Nanobody design against an HPr domain-containing protein from Bacillus taeanensis

The site on this Bacillus taeanensis HPr domain-containing protein posed a problem of mixed chemistry. Its largely helical surface carried methionine, phenylalanine, valine and leucine side chains among charges of both signs, so a binder had to cover the nonpolar groups without burying an unpartnered charge. All structures and binding outcomes here were computed by a model, and none was measured experimentally.

Target sequence: MVYPKFKEEIKMKLEKHFVISEGFYTNRVFDFITLSKSVTSTITFYKDNMKANGKDMVRMMSLFLIVKKGDLISITAEGPNADAVLEEIITL

Starting nanobody (VHH): QVQLVESGGGLVQPGGRLRLSCAASGFTSSIVLMQWYRQSPGTERELVAAIMIDDGSTDYGDSVKGRFTISRDNAKTTVYLEMNSLKPEDTATYYCSALTRESLYWGRGTQVTVSS

In silico complex, binder last:
Amino acid sequence: MVYPKFKEEIKMKLEKHFVISEGFYTNRVFDFITLSKSVTSTITFYKDNMKANGKDMVRMMSLFLIVKKGDLISITAEGPNADAVLEEIITL
Amino acid sequence: QVQLVESGGGLVQPGGRLRLSCAASGFTSSIVLMQWYRQSPGTERELVAAIMIDDGSTDYGDSVKGRFTISRDNAKTTVYLEMNSLKPEDTATYYCSALTRESLYWGRGTQVTVSS
Repeated sequence: MVYPKFKEEIKMKLEKHFVISEGFYTNRVFDFITLSKSVTSTITFYKDNMKANGKDMVRMMSLFLIVKKGDLISITAEGPNADAVLEEIITL
Repeated sequence: QVQLVESGGGLVQPGGRLRLSCAASGFTSSIVLMQWYRQSPGTERELVAAIMIDDGSTDYGDSVKGRFTISRDNAKTTVYLEMNSLKPEDTATYYCSALTRESLYWGRGTQVTVSS
């Protein structure tokens, strides 16, 4: 019983959203990349029709170069500790 | 006071090579990431290459991967873009950019023209 629940949570793809606020700084993208490189989970960022693996500096910078206040960013995490990783990302 | 000065642009034949330099000076905050962008008239600006200053890790746009190399000097004040196997499609103004914890800075650009 407990074993199947924990196994499913480890394998789940989790998703969080945040809206770009006033005072968003481009250096947060650097923190997103750095965290993404430090974990084994697969972290993917989405804006409109664009997506970027969080380890990919070029795609991440391209995605975030054009963000404005009010833009919606979605983040997915797959793999070990995905929930903890998402919580750390959204608190950056 | 903060300056990013690009150099090394010019006219070159297809298949040729160029080396661009970007010298950073006047920064009071640490630079965390340096980048090369390019733009042709009538197109959107394209990120070409990036380097993390502290650990030297790099990444490239798909259109230049395998042909271009970004690097930095030991003092971490200058970054380079080695451009090999140049194509007419690489013709653009190339801009250096630096990211600090506070802001994103831009150089004035250097022209690269690849033509017979």

Residues are numbered sequentially along each chain, not by an antibody scheme. At the start, the binder's V32 and L99 lay against target F30, its L33, Q35 and L47 against target M61, and its Y37 against target L65. Binder M52 met target M57, while binder D62 and R101 formed salt bridges with target R59 and D31, respectively. Each mutant was made from the best design so far, the incumbent, and compared with it. All mutations were in the binder.

1. D59K was predicted to bind worse. The CDR2 aspartate had hydrogen-bonded to the backbone of target M57 and rested on target V58, but it also sat near the like charge of target D56. Lysine offered the opposite charge, yet the mutant could not be placed reliably on the target. Its long side chain may have suited this spot poorly, and the starting design stayed.

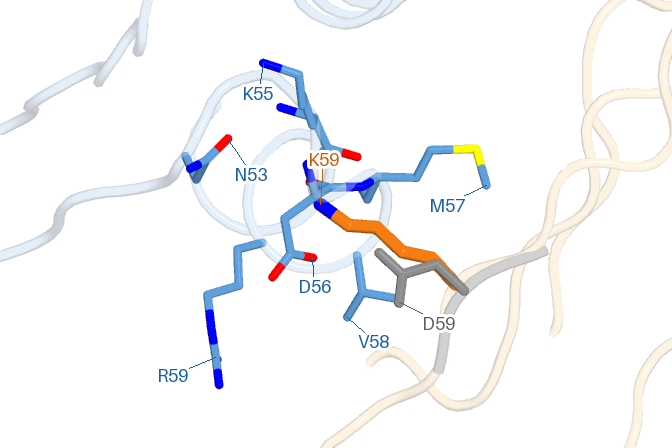
D59K laid onto the earlier design's pose near target D56, M57, V58 and R59, with the old side chain gray, the new one orange and target residues blue. Each close-up shows one of several predicted models, with close polar atoms joined by dashes; the discussion ignores those that don't recur across predictions.

2. D59S improved predicted binding and became the incumbent. Serine hydrogen-bonded to target D56 and the backbone of target V58, and fitted against target M57 and V58. A small, neutral hydroxyl probably helped by turning a repulsion into a hydrogen bond without requiring extra room.

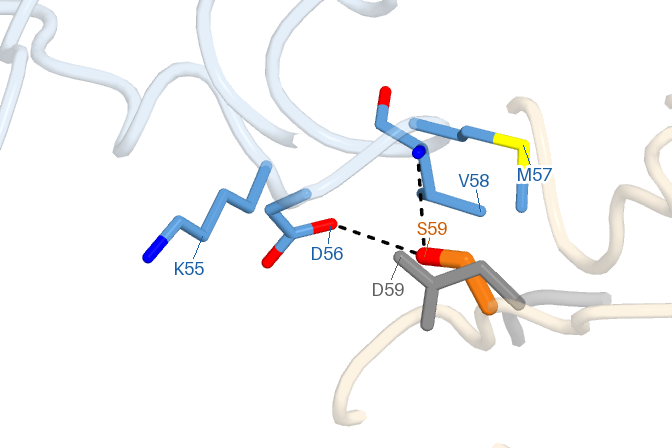
D59S beside target K55, D56, M57 and V58.

3. A50V was predicted to bind far worse and was dropped. The CDR2 alanine had only grazed target M57 and V58, which suggested space for a larger nonpolar group. With valine, however, no dependable complex emerged, so there were no new contacts to explain the loss.

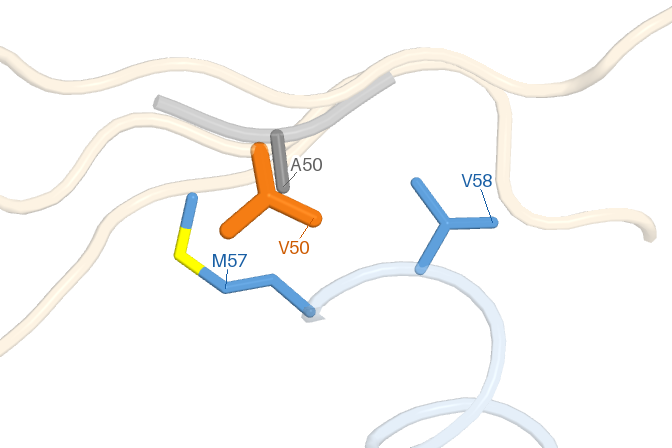
A50V beside target M57 and V58.

4. A50I sharply reduced predicted binding. Like valine, isoleucine put a branched side chain where alanine had lightly met target M57 and V58, and the binding mode again became uncertain. The surrounding residues of this incumbent may not have accommodated the added bulk, and alanine stayed.

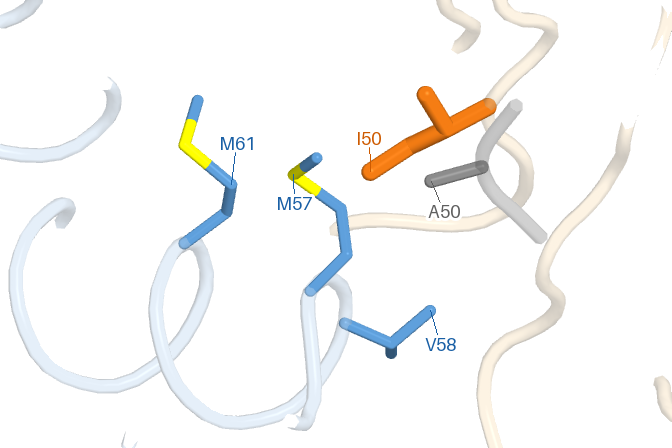
A50I beside target M57, V58 and M61.

5. V32L was predicted to boost binding and was carried forward. Both side chains at this CDR1 position lay against target F30, although binder R101 lost its own contact with that ring in the mutant. Leucine's longer reach may have covered the ring better, but the contacts alone did not establish why it won.

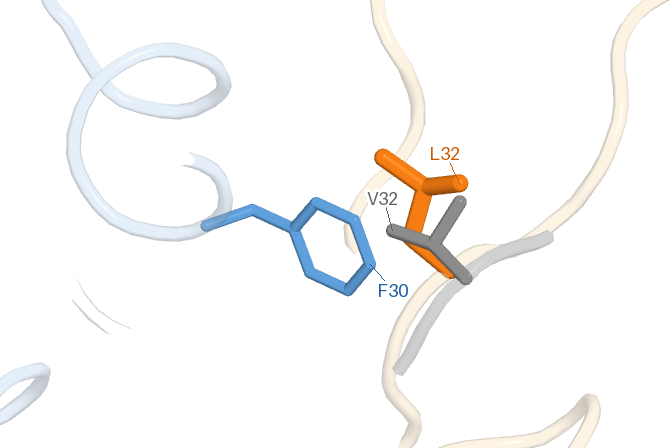
V32L beside target F30.

6. Q35M+A50V was predicted to bind better and became the incumbent. In CDR1, methionine kept glutamine's contact with target M61 while replacing a polar amide with a flexible, nonpolar chain. Valine now packed against target M57 and V58, which alanine had only brushed, and binder L33 lost contact with target M57. Since A50V had fared badly in mutant 3, its effect evidently depended on context. Methionine may have helped accommodate it, but Q35M was never tested alone and V32L had also arrived in between.

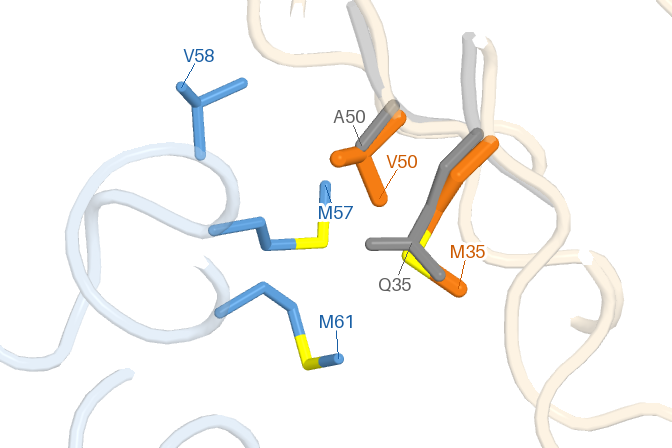
Q35M+A50V beside target M57, V58 and M61.

7. T58I+L99W greatly diminished predicted binding and was discarded. Isoleucine in CDR2 remained as marginal to target M57 as threonine had been. In CDR3, leucine had rested on target T26 and N27, whereas tryptophan kept T26, left N27 and reached target V29 and M61. The large ring may have disturbed the loop's fit, although the two mutations could not be judged separately.

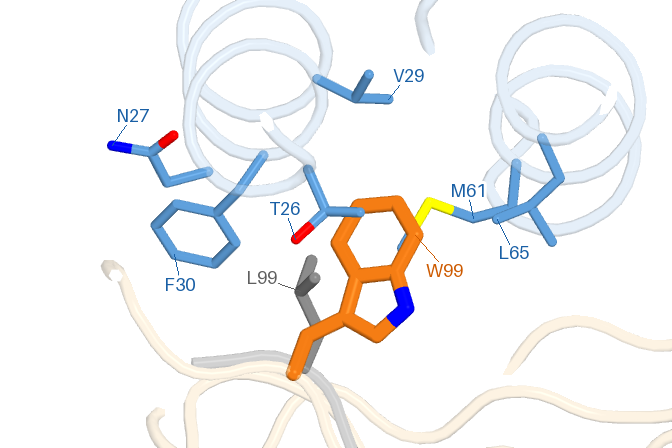
L99W, from T58I+L99W, among target T26, N27, V29, F30, M61 and L65.

8. S57M was predicted to bind much worse, so serine stayed. This CDR2 residue had hydrogen-bonded to target K37, while methionine made only glancing contact with target K37 and M57. The salt bridge from binder D55 to that lysine also disappeared. A nonpolar chain was probably a poor exchange for a hydroxyl that helped hold a charged group.

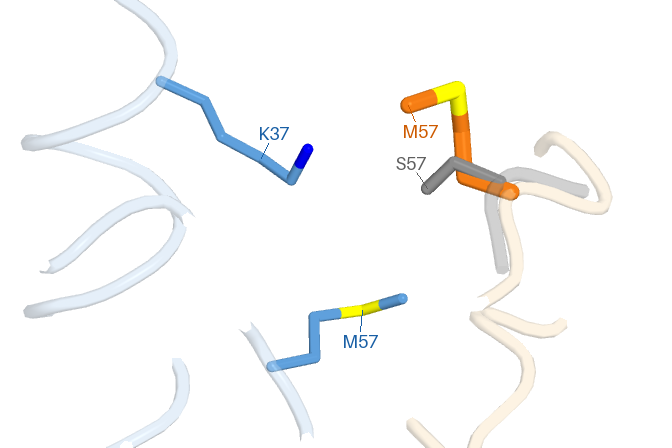
S57M beside target K37 and M57.

9. With R101Y, predicted binding was greatly reduced, and the incumbent stood. The CDR3 arginine had formed a salt bridge with target D31 and a backbone hydrogen bond to target N27. Tyrosine could not supply the positive charge, a plausible reason why the model found no convincing placement for the mutant.

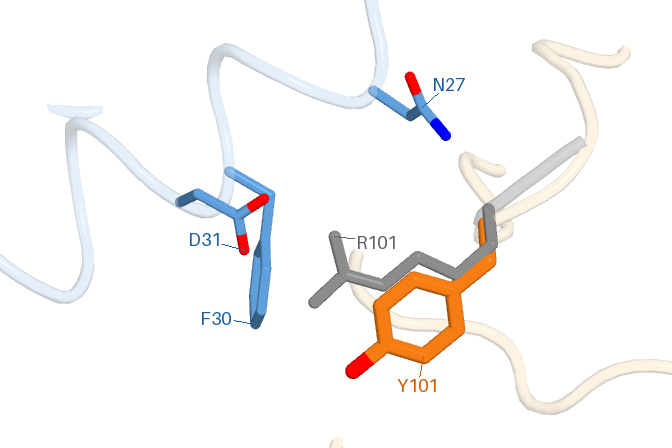
R101Y laid onto the earlier design's pose near target N27, F30 and D31.

10. L104F was predicted to bind worse and was not kept. The CDR3 leucine had scarcely reached target L65, whereas phenylalanine packed against both target M61 and L65. These contacts did not explain the loss, and they showed that added nonpolar contact need not improve a prediction.

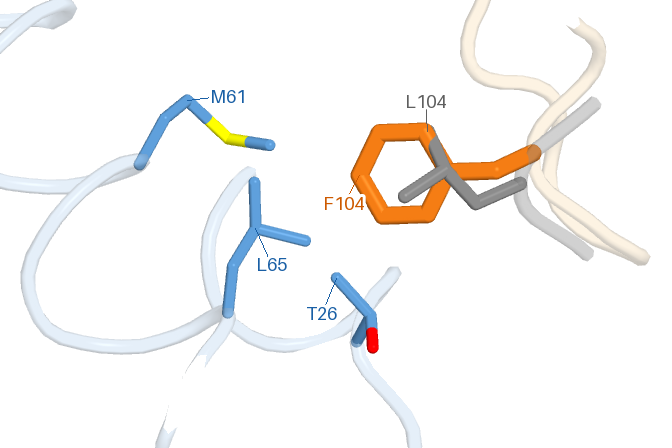
L104F beside target T26, M61 and L65.

11. L33G+S57R was predicted to diminish binding severely and was set aside. Glycine removed a CDR1 side chain that had bridged target F30 and M61, while arginine put a positive charge where serine had hydrogen-bonded to target K37. No trustworthy pose remained. Lost packing, charge repulsion or both could have been responsible.

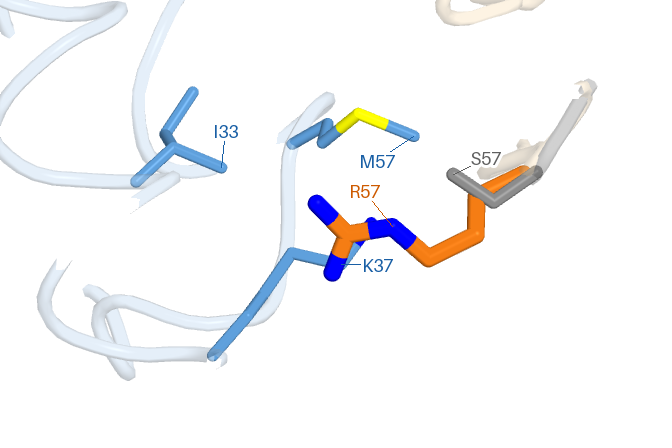
S57R, from L33G+S57R, laid onto the earlier design's pose near target I33, K37 and M57.

12. L33A was predicted to bind far worse, and leucine was retained. Shortening this side chain was enough by itself to leave the complex poorly defined. A methyl group presumably could not span target F30 and M61 as leucine had, which also made glycine a plausible liability in mutant 11.

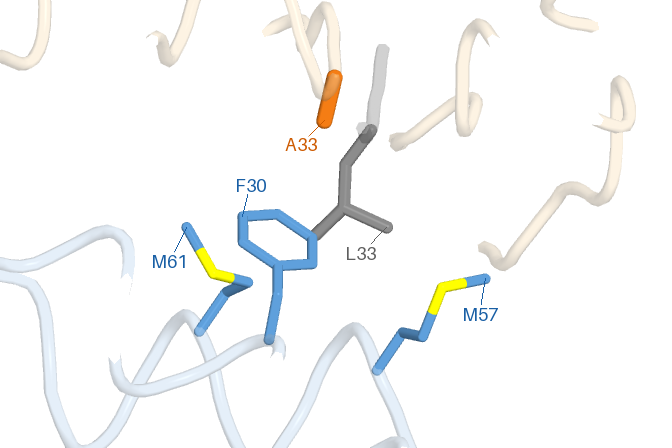
L33A beside target F30, M57 and M61.

13. Predicted binding fell steeply with L99P, which was rejected. Leucine had lain against target T26 and N27, and with proline the model could not settle on a binding mode. Proline shortens the side chain's reach and restricts the backbone, so it may have altered the CDR3 loop that also carried binder R101.

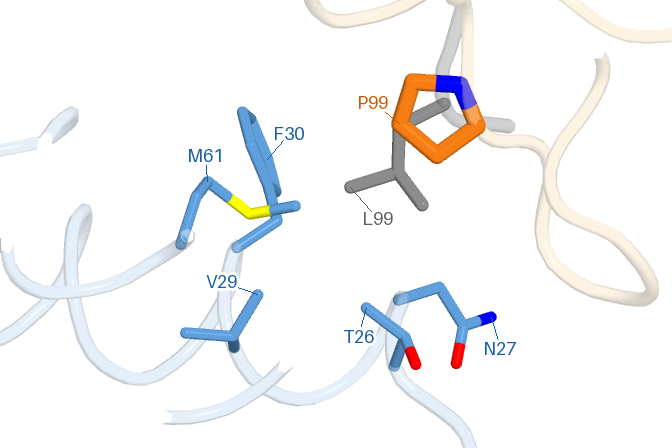
L99P laid onto the earlier design's pose near target T26, N27, V29, F30 and M61.

14. L32F reduced predicted binding, so leucine stayed. Phenylalanine still met target F30, and binder L99 gained contact with target M61, but binder D55 lost its salt bridge to target K37. The larger ring may have shifted the binder's seating. Of the three residues tried here, the middle-sized leucine fared best.

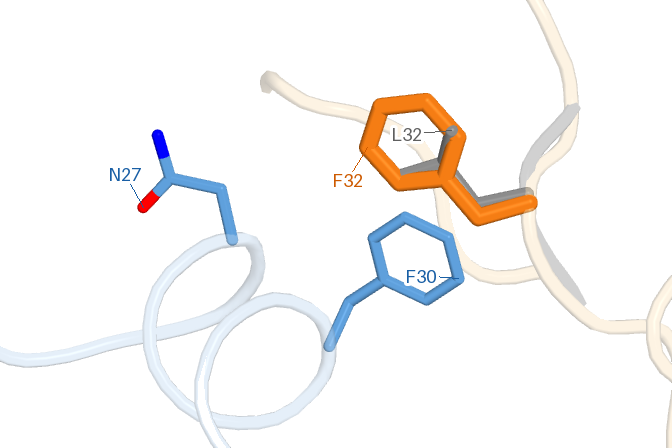
L32F beside target N27 and F30.

15. D55K was predicted to bind far worse and was abandoned. The CDR2 aspartate had paired with target K37, whereas lysine made no consistent contact with the target. Binder S57 also lost its hydrogen bond to target K37. Like charges probably pushed this part of the loop away, again suggesting that the two polar contacts supported each other.

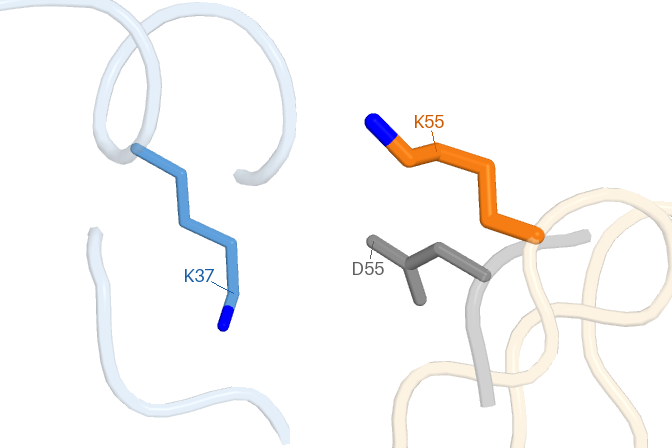
D55K beside target K37.

16. M52L+T58K was predicted to diminish binding, leaving the incumbent in place. In CDR2, leucine preserved methionine's contacts with target F30 and M57, and lysine, like threonine, hardly met target M57. The salt bridge between binder D55 and target K37 was lost. Either altered packing or the added positive charge could have unsettled it, but neither mutation was tested alone.

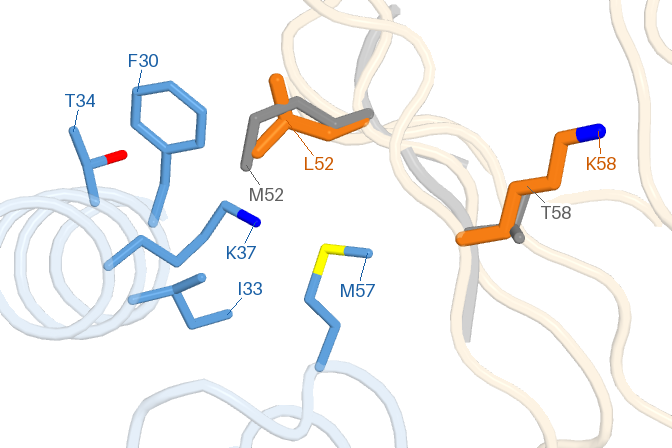
M52L+T58K beside target F30, I33, T34, K37 and M57.

17. R101V produced a large drop in predicted binding and was not adopted. Valine could not replace arginine's salt bridge to target D31, and the uncertain pose left the backbone hydrogen bond to target N27 in doubt. With both an aromatic and a small aliphatic replacement faring badly, arginine's charge and reach seemed the likeliest requirements.

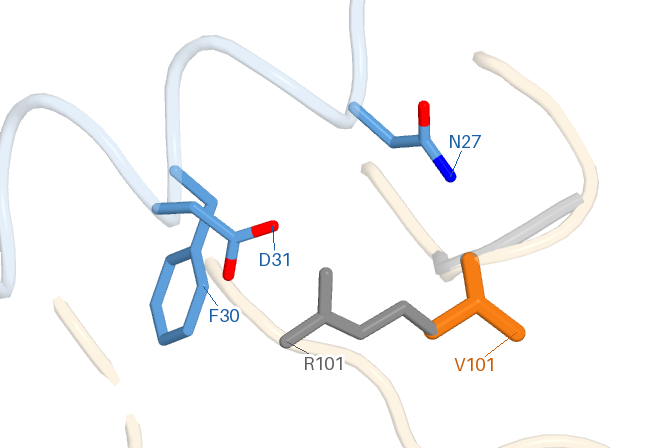
R101V laid onto the earlier design's pose near target N27, F30 and D31.

The best design overall was mutant 6, which carried V32L+Q35M+A50V+D59S relative to the start. It was predicted to bind far better than the starting nanobody, and its interface was modelled with confidence.

Final sequence: QVQLVESGGGLVQPGGRLRLSCAASGFTSSILLMMWYRQSPGTERELVAVIMIDDGSTSYGDSVKGRFTISRDNAKTTVYLEMNSLKPEDTATYYCSALTRESLYWGRGTQVTVSS

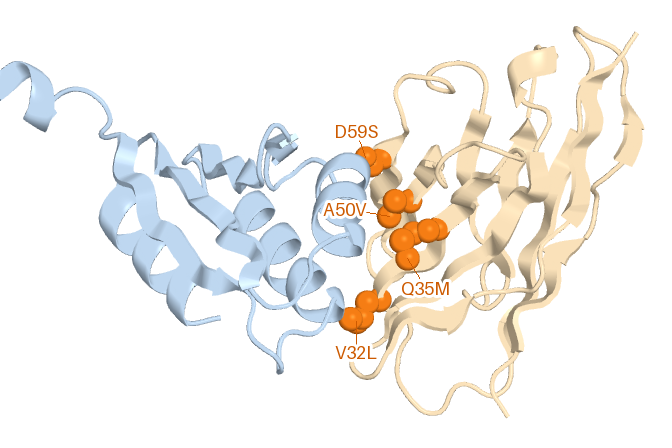
The whole final complex, with the target pale blue, the binder pale orange and the side chains that differ from the start as orange spheres.

For this target, the predictions favored a nonpolar core built from medium-sized side chains. Binder L32, L33 and M52 covered target F30, with L33 and M35 on target M61, and V50 on target M57 and V58. Valine at binder position 50 was favored only in the design that also had M35 and L32. Binder L99 rested on target T26 and N27. Framework residues L47 and Y37 extended the cover over target V58, M61 and L65, though neither was varied.

Around that core, the predictions favored matched polar partners: a small hydroxyl at binder position 59 for target D56, an aspartate at 55 and a serine at 57 for target K37, and an arginine at 101 for target D31. Binder D62 paired with target R59 but went untested. The changes to avoid, by these predictions, were shrinking binder L33, placing proline at 99 or phenylalanine at 32 or 104, putting lysine at 55 or 59, and trading the polar partners of target K37 or D31 for nonpolar bulk.